Side-chain variants of an antibody Fv against a SpoVT-AbrB domain protein

The target is a SpoVT-AbrB domain-containing protein from Bacillaceae: MSSMVCETRTFNKSGTITLPYKWRQQFGLLPGRLAELIYRNNCLTIKQAVTESTHNKRYISEKGTVHIPKELRDEMGITHHSPYSIHINEKEKCFVIKTE

The starting Fv, numbered sequentially along each chain, is: VH: QVQLVESGGGVVRPGRSLRLSCAASGFTFRKYIMNWVRQAPGKGLEWVAYIGISGSTGYYRDSVKGRFTISRDDSKNTLYLQMNSLRTEDTAVYYCARGLGGADPDESPGGDREVWGLGTTVTVSS VL: DIVMTQSPLSLSVTPGEPASISCRSSQSYDDEDADALIDWYLQKPGHSPQLLIYLVSRRASGVPDRFSGSGSGTEYTLKISRVEAEDVGVYYCMQFLEDEFTFGQGTKLEIK

Predicted starting complex, target first:
Amino acid sequence: MSSMVCETRTFNKSGTITLPYKWRQQFGLLPGRLAELIYRNNCLTIKQAVTESTHNKRYISEKGTVHIPKELRDEMGITHHSPYSIHINEKEKCFVIKTE
Amino acid sequence: QVQLVESGGGVVRPGRSLRLSCAASGFTFRKYIMNWVRQAPGKGLEWVAYIGISGSTGYYRDSVKGRFTISRDDSKNTLYLQMNSLRTEDTAVYYCARGLGGADPDESPGGDREVWGLGTTVTVSS
Amino acid sequence: DIVMTQSPLSLSVTPGEPASISCRSSQSYDDEDADALIDWYLQKPGHSPQLLIYLVSRRASGVPDRFSGSGSGTEYTLKISRVEAEDVGVYYCMQFLEDEFTFGQGTKLEIK
């Protein structure tokens, strides 16, 4: 995985993640567009949605915020205040969210 | 051609059970979060439950937790609501809804505007 | 429990005049994520509800631009710049927060 740490944070009560502006602009994750959320191998990937996909999709808010579906938060084992880090993968144009 | 058709409503006494069904057609059902929303006679809209795309966990308004169970069968394109221990306060038209909360992943943000069913009526009276 | 409070609960409007409906949430989104998931619906007489506005301010497909949404924190507003006869019905705000959807009580809009 070709990624670098962008930020470290803690999950909020609303179950949302605000994507760093510089990178979400470069990855085409724009307000009003759909983001696709994929959890596998202990990583949550957030990228531009592909219409044909059946993965969870969520709108990107005006502030660049994406809601993490409850079913994914449960699978990830996260709760309010759980720590996480935001990584980017420039080649794949996605964010990678890692816990702990 | 997107269509949601509810069925299973009826008149029952308090304490009884009903199972509602919602048949979906014209879209890829398994891609969507599905909802039940109800409307008591002469009253406003009230969200009841939703189920995620995995179908493993339902989420409920407090007043129906423990009594109602939402489920989905993606092979039959059908959403269900099992309603147990019915109360007079559950009397309403029950709507099946796709894309509540603007979570329509496919066509247009906000869907085709007509992604609610016509509803099925549940009347709980003694 | 989250409560959405709409005002007014009833409007009687002359065609061509503006209308404004407010919605107040008992609970805001925490941190910097306020206002992410607020929608507005119209239920026309005898019909199922239809989405007008999502993500606070984005118009759904086919919704005329005379409808606009705004707000942040706990206060949200739907505006109709020029009311037309086809706008008659009941308007609902809705919030998605903490895995719950909450509708406001509804605002009935009638033509004078």

Nothing here was measured; all structures and effects on binding are computed predictions.

The first step puts asparagine in place of light-chain Arg58 and glutamine in place of light-chain Asp99. The arginine forms a salt bridge with target Glu62, hydrogen-bonds to the Pro31 backbone and rests on Gly32; the aspartate pairs with target Arg73 and lies against Lys70. The variant scores far below the starting baseline. It cannot be placed reliably on the target, plausibly because two charge pairs vanish together, though their separate costs are unknown.

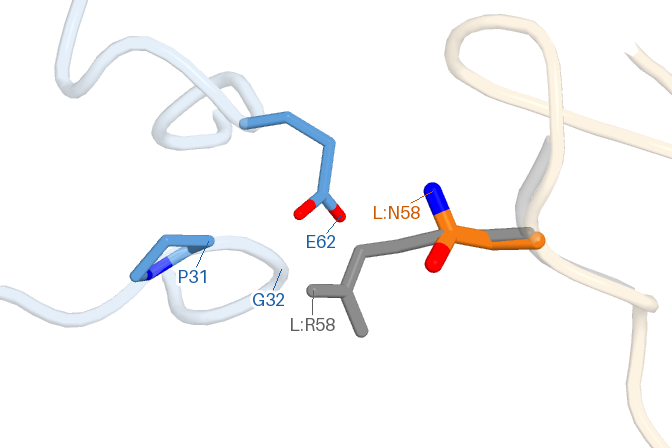
Asparagine (orange) in place of light-chain Arg58 (gray), overlaid on the earlier pose, with target Pro31, Gly32 and Glu62 (blue). Only one of the repeated predictions is pictured each time, with dashes for its possible hydrogen bonds; the text follows the consensus of the predictions, so the two can differ.

The next step tries threonine in place of heavy-chain Ser54, which hydrogen-bonds to target Glu71 through backbone and side chain, and phenylalanine in place of light-chain Leu37, which has no stable contact. Computed binding goes up, and both mutations enter the baseline. Threonine keeps both bonds and adds packing against Glu71, while phenylalanine grazes target Thr16, Tyr59, Thr65 and His67. A closer fit at either site could be responsible.

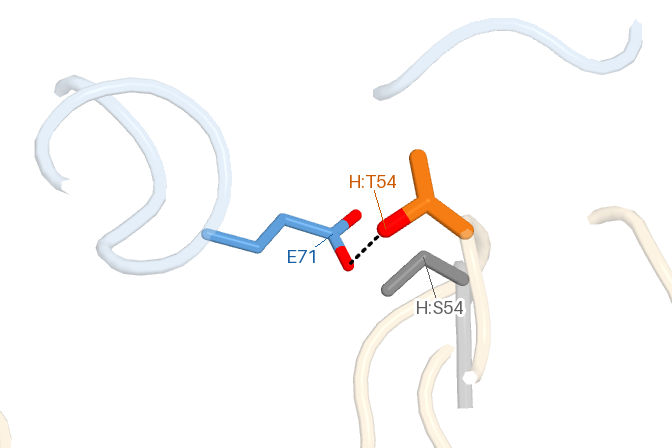
Threonine in place of heavy-chain Ser54, with target Glu71.

Aspartate in place of heavy-chain Ile53 comes with phenylalanine in place of light-chain Tyr54. The isoleucine lies against target His55 and Asn56, its backbone bonded to Glu71; the tyrosine, a framework residue, meets target Tyr59. The predicted loss is large, and no dependable pose emerges. A carboxylate near Glu71 may be repelled, but the missing tyrosine hydroxyl could also contribute.

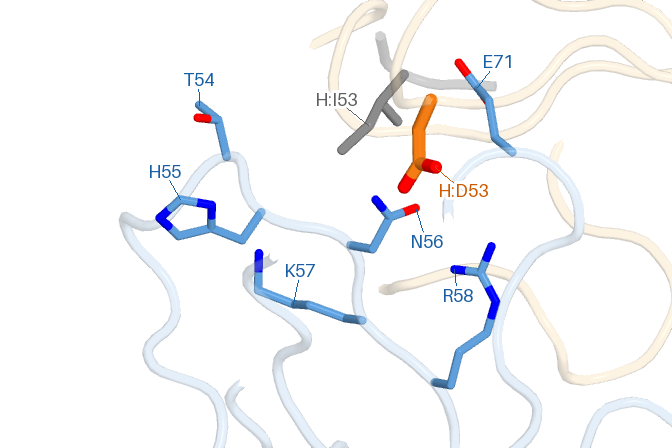
Aspartate in place of heavy-chain Ile53, with target His55, Asn56 and Glu71.

Two CDR-H2 neighbours then change together, with serine in place of heavy-chain Ile53 and alanine in place of heavy-chain Thr54. Between them, the old residues cover target His55 and Asn56 and hydrogen-bond to Glu71. Computed binding goes down sharply, and the arrangement of the complex becomes uncertain. Shrinking both side chains probably removes too much contact surface, although neither can be blamed individually.

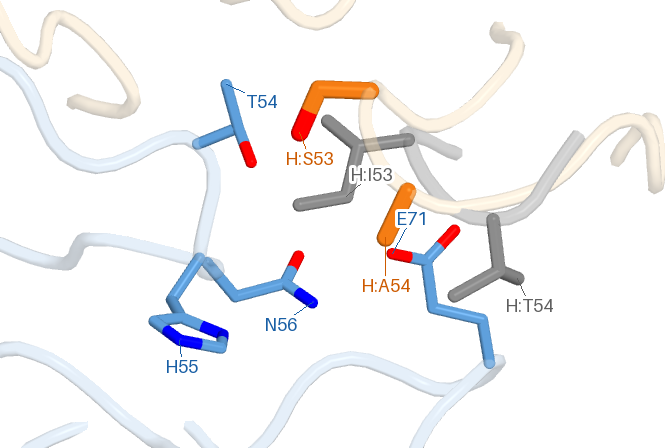
Serine and alanine in place of heavy-chain Ile53 and Thr54, with target His55, Asn56 and Glu71.

Glutamate in place of light-chain Asp99 lengthens the CDR-L3 acid that meets target Lys70 and Arg73. The variant scores about level with the baseline and is not kept. Glutamate preserves the packing and salt bridge and adds a hydrogen bond to target His67, while heavy-chain Tyr59 loses one to target Asp74. This basic patch appears to accept an acid of either length.

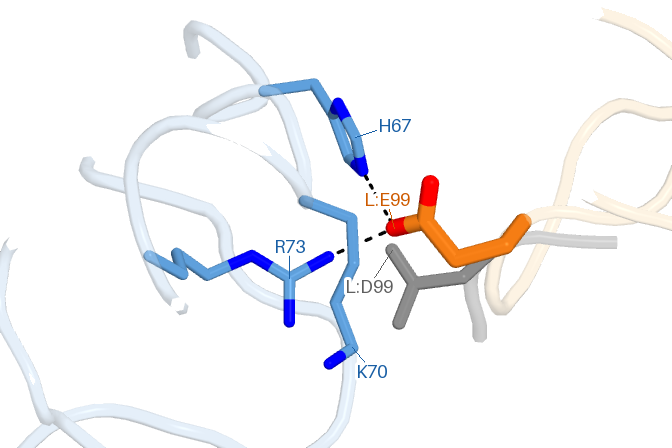
Glutamate in place of light-chain Asp99, with target His67, Lys70 and Arg73.

Serine in place of heavy-chain Gly52 adds a side chain where the loop only brushes target Glu71. This mutation is expected to hurt. The serine hydrogen-bonds to Glu71, but heavy-chain Ile53 loses its contacts with target Asn56 and Glu71, and heavy-chain Lys31 comes off target Thr54. Glycine may permit a loop shape worth more than the added bond.

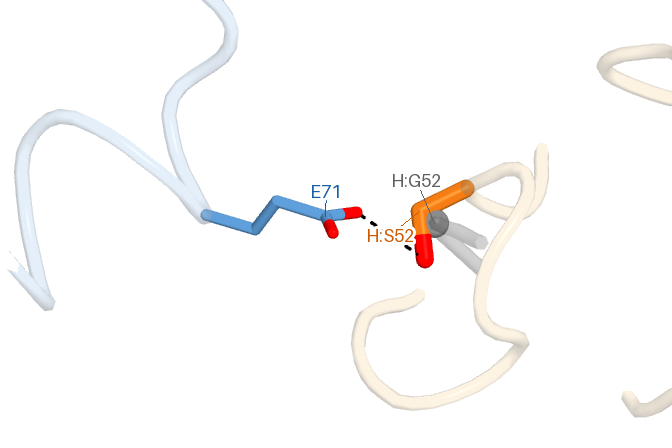
Serine in place of heavy-chain Gly52, with target Glu71.

The following step combines tyrosine in place of heavy-chain Ile53, the partner of target His55, Asn56 and Glu71, with arginine in place of heavy-chain Gly101, which has no lasting contact. The pair is predicted to destabilize the complex greatly. Tyrosine retains the Asn56 and Glu71 contacts and adds a hydrogen bond to Asn56, but leaves His55; arginine finds no partner. Either ring bulk or an altered CDR-H3 might be the cause.

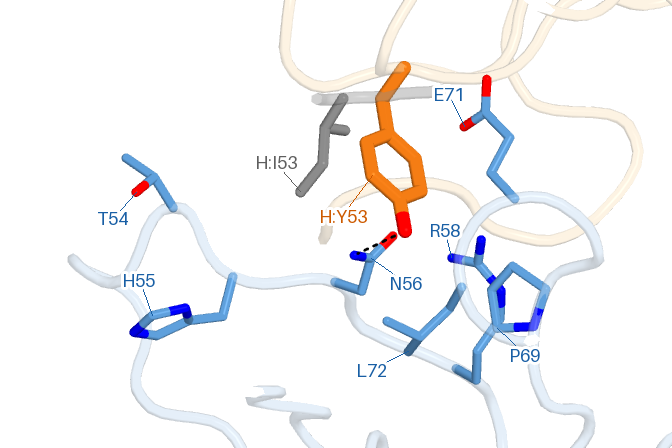
Tyrosine in place of heavy-chain Ile53, with target His55, Asn56 and Glu71.

Proline in place of light-chain Tyr54 changes the framework residue that leans on target Tyr59. The design scores below the baseline. Proline makes no consistent contact, and heavy-chain Pro105 also parts from target Tyr59. Lost aromatic packing is a likely reason, though proline may distort the backbone as well.

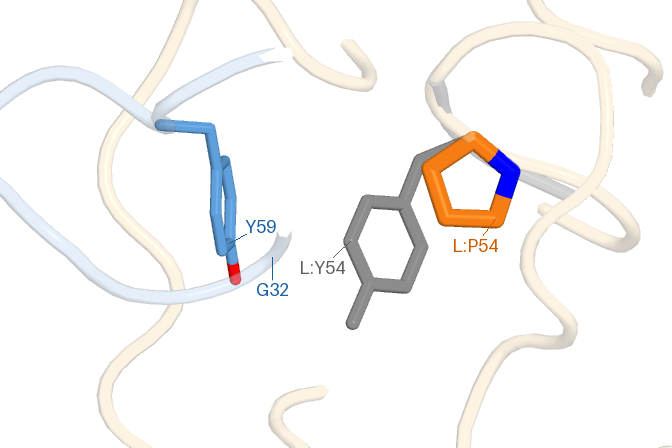
Proline in place of light-chain Tyr54, with target Gly32 and Tyr59.

Methionine in place of heavy-chain Arg113 alters a CDR-H3 residue that also lies against target Tyr59. The result is a predicted loss. Methionine does not engage the target. Heavy-chain Leu100 picks up target Leu34 and Tyr59, and heavy-chain Ala103 reaches Ala49, but CDR-H2 gives up contacts with target Asn56 and Glu71. The Fv seems to settle into a less favorable position.

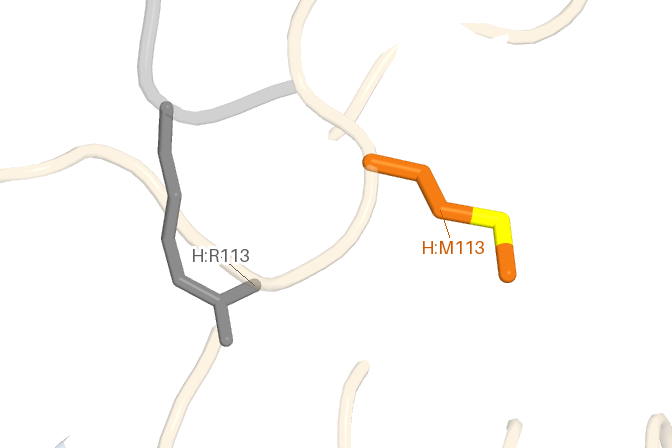
Methionine in place of heavy-chain Arg113, with the old binder overlaid on the new pose.

Leucine in place of light-chain Glu32 is tested with lysine in place of light-chain Asp99. The glutamate has no regular partner, whereas the aspartate sits at target Lys70 and Arg73. Computed binding goes down steeply, leaving no trustworthy pose. Repulsion between lysine and this basic patch is the natural inference, consistent with the tolerance for glutamate there, but the leucine's share is not isolated.

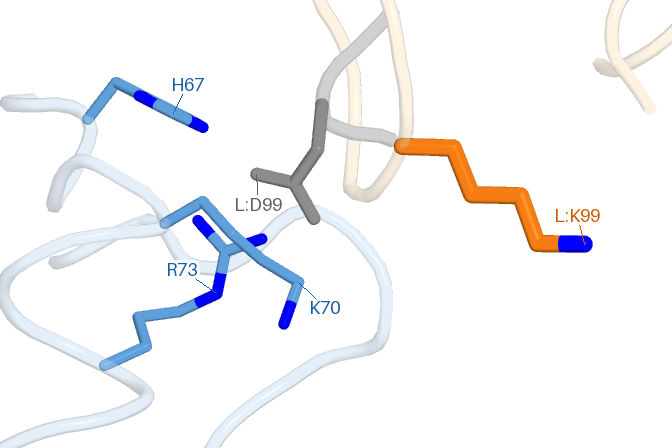
Lysine in place of light-chain Asp99, with target His67, Lys70 and Arg73.

Glutamate in place of heavy-chain Gly102 puts an acid at a CDR-H3 position with no persistent contact. Predicted binding is essentially unchanged, so glycine stays. The glutamate forms a salt bridge with target Arg58, and light-chain Asp33 gains contact with target Thr16. Packing lost at target Tyr59 and Ser61 may offset these additions.

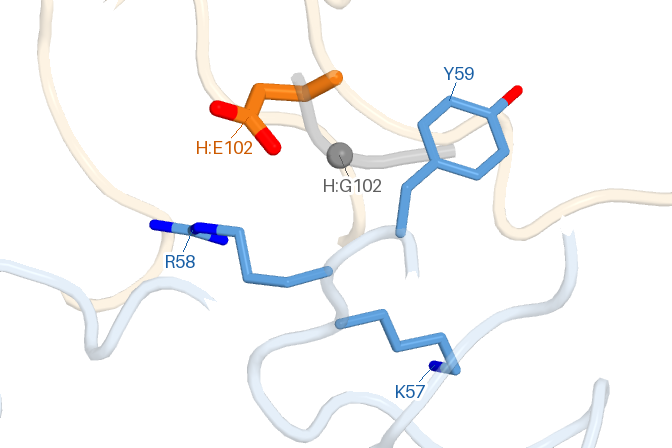
Glutamate in place of heavy-chain Gly102, with target Lys57, Arg58 and Tyr59.

Histidine in place of heavy-chain Thr54 exchanges a residue that hydrogen-bonds twice to target Glu71 and lies against it. The variant scores about the same and is set aside. Histidine has none of those contacts and merely skims target Thr54. The contacts do not explain this tolerance, which suggests that threonine's bonds are dispensable.

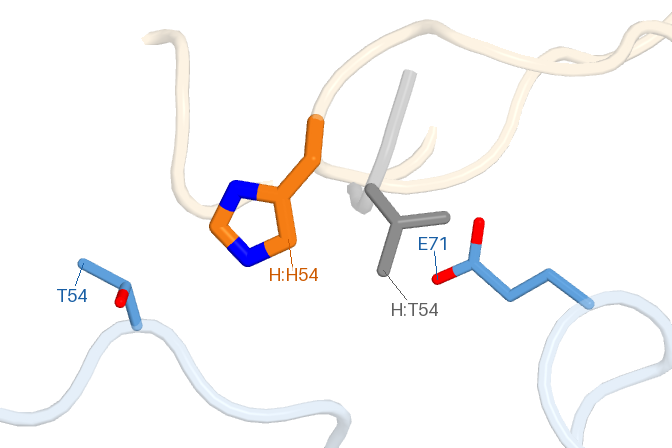
Histidine in place of heavy-chain Thr54, with target Thr54 and Glu71.

In CDR-H1, glutamate in place of heavy-chain Ile33 changes a nonpolar residue in faint contact with target Arg58. The mutation is predicted to stabilize the complex and joins the baseline. Glutamate forms a salt bridge with that arginine, and CDR-L1 gains contacts with target Lys13 and Thr65. Giving the arginine a countercharge probably accounts for the benefit.

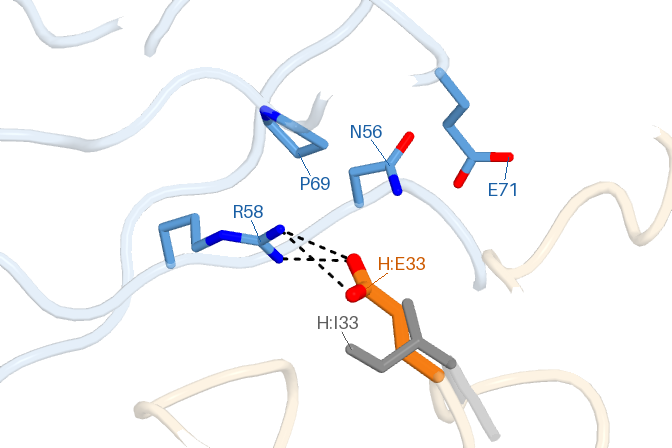
Glutamate in place of heavy-chain Ile33, with target Asn56, Arg58 and Glu71.

Leucine in place of heavy-chain Pro105 comes next, at a position that only just reaches target Leu34 in this baseline. Computed binding holds steady, and proline is retained. The two leucines do pack together, but the added hydrophobic contact may be balanced by the loss of proline's rigidity.

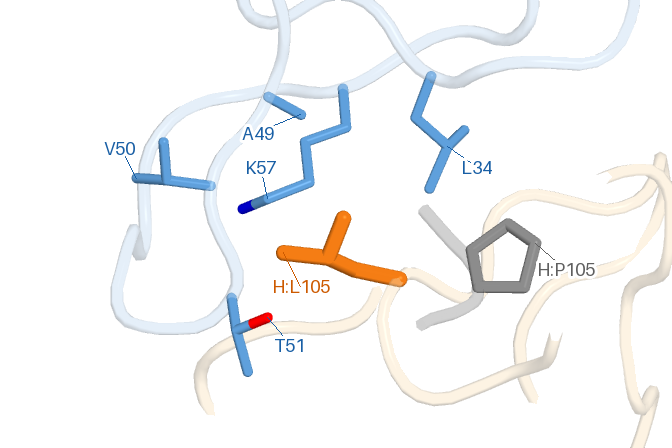
Leucine in place of heavy-chain Pro105, with the old binder overlaid on the new pose, near target Leu34, Ala49 and Lys57.

Glutamine in place of heavy-chain Ile53 offers an amide where isoleucine contacts target His55, Asn56 and Glu71. Neither gain nor loss is predicted, and the baseline stands. Glutamine lies against Asn56 and hydrogen-bonds to it, while the His55 and Glu71 contacts disappear and light-chain Asp30 leaves target Lys13. The new bond may compensate, so the position apparently need not be hydrophobic.

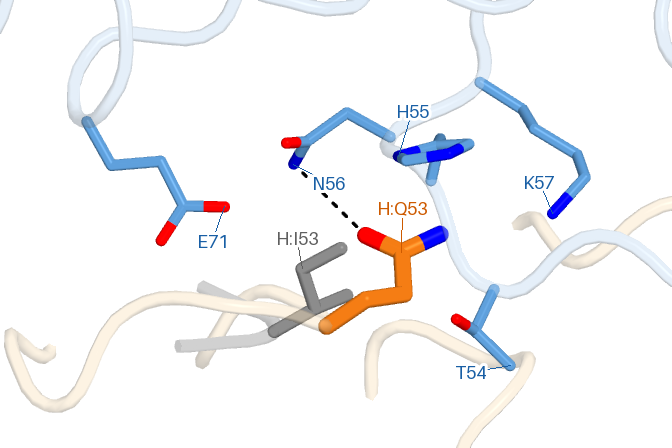
Glutamine in place of heavy-chain Ile53, with target His55, Asn56 and Glu71.

Tyrosine in place of heavy-chain Thr54 sets a large ring where threonine touches and hydrogen-bonds to target Glu71. It scores above the baseline and is carried forward. The side-chain hydrogen bond is gone, but the backbone bond and packing remain. The ring may cover the glutamate more broadly, a contact that histidine does not make, although no new partner appears to explain the gain.

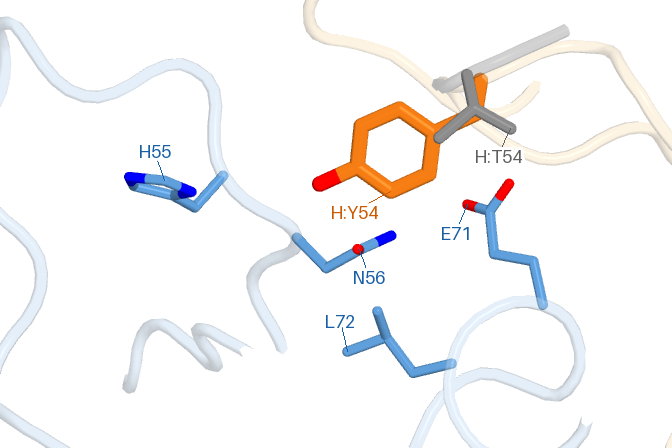
Tyrosine in place of heavy-chain Thr54, with target His55, Asn56, Glu71 and Leu72.

Isoleucine in place of light-chain Leu97 moves the branch point of a side chain that grazes target Ser14. The predicted effect is neutral, and leucine stays. Isoleucine touches Ser14 just as lightly, while heavy-chain Tyr54 adds packing on target Leu72. So marginal a contact probably cannot distinguish the two isomers.

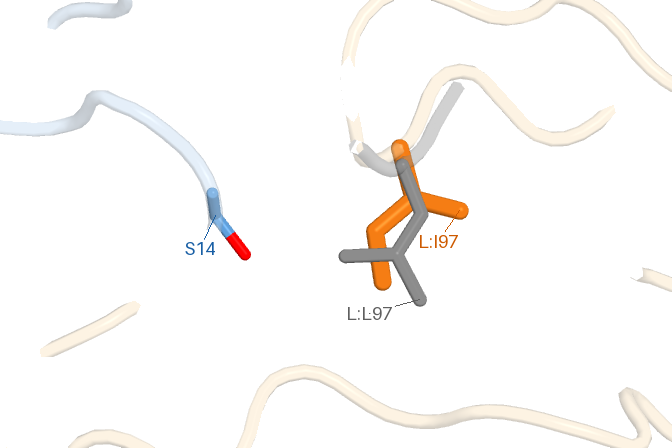
Isoleucine in place of light-chain Leu97, with target Ser14.

Glutamate in place of heavy-chain Gly102 is tried on the current baseline, where the glycine brushes target Leu34 and Lys57. Computed binding goes down. The glutamate again pairs with target Arg58, but heavy-chain Glu33 already serves that arginine in this baseline. A second acid may bring more repulsion and desolvation cost than attraction, which would explain why the same mutation is neutral in the earlier background.

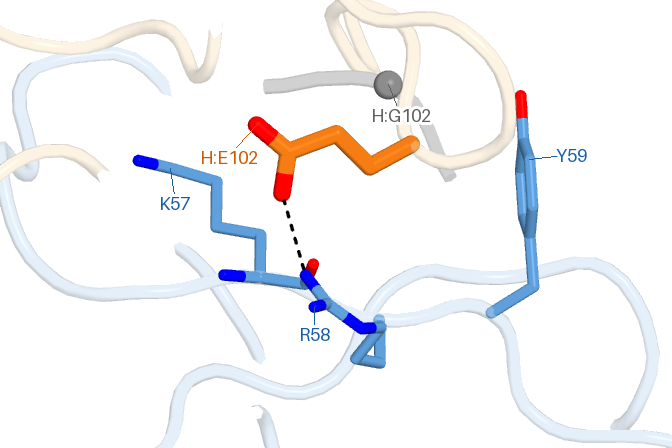
Glutamate in place of heavy-chain Gly102, beside target Lys57, Arg58 and Tyr59.

The best design overall carries heavy-chain Glu33, heavy-chain Tyr54 and light-chain Phe37. It scores far above the start, with a confidently predicted interface.

Its sequence is: VH: QVQLVESGGGVVRPGRSLRLSCAASGFTFRKYEMNWVRQAPGKGLEWVAYIGIYGSTGYYRDSVKGRFTISRDDSKNTLYLQMNSLRTEDTAVYYCARGLGGADPDESPGGDREVWGLGTTVTVSS VL: DIVMTQSPLSLSVTPGEPASISCRSSQSYDDEDADAFIDWYLQKPGHSPQLLIYLVSRRASGVPDRFSGSGSGTEYTLKISRVEAEDVGVYYCMQFLEDEFTFGQGTKLEIK

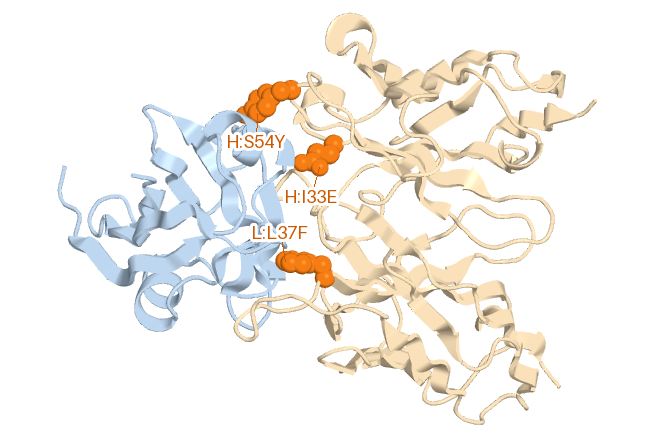
The final complex, with the target pale blue, the binder pale orange and side chains that differ from the start as orange spheres.

The predictions favor a binder that answers three target charges: heavy-chain Glu33 for target Arg58, light-chain Arg58 for target Glu62, and aspartate or glutamate at light-chain position 99 for target Arg73. The first is supported by a single mutation, whereas the need for the other two is inferred from contacts and paired mutations.

Around these charges, the predictions favor close packing. In the heavy chain, this means glycine at position 52, isoleucine or glutamine at 53 against target Asn56, and tyrosine at 54 against target Glu71. Light-chain Tyr54 is best left on target Tyr59, and heavy-chain Arg113 is preferred to methionine. Light-chain Phe37 rests on target Thr65, though its own contribution is untested.

The changes to avoid are proline at light-chain position 54, a second acid aimed at target Arg58 and, on the evidence of paired mutations, neutralizing or reversing the light-chain charges or placing aspartate, serine or tyrosine at heavy-chain position 53. An added hydrogen bond or salt bridge is not in itself expected to help; its value appears to depend on the contacts it displaces and the charges already nearby.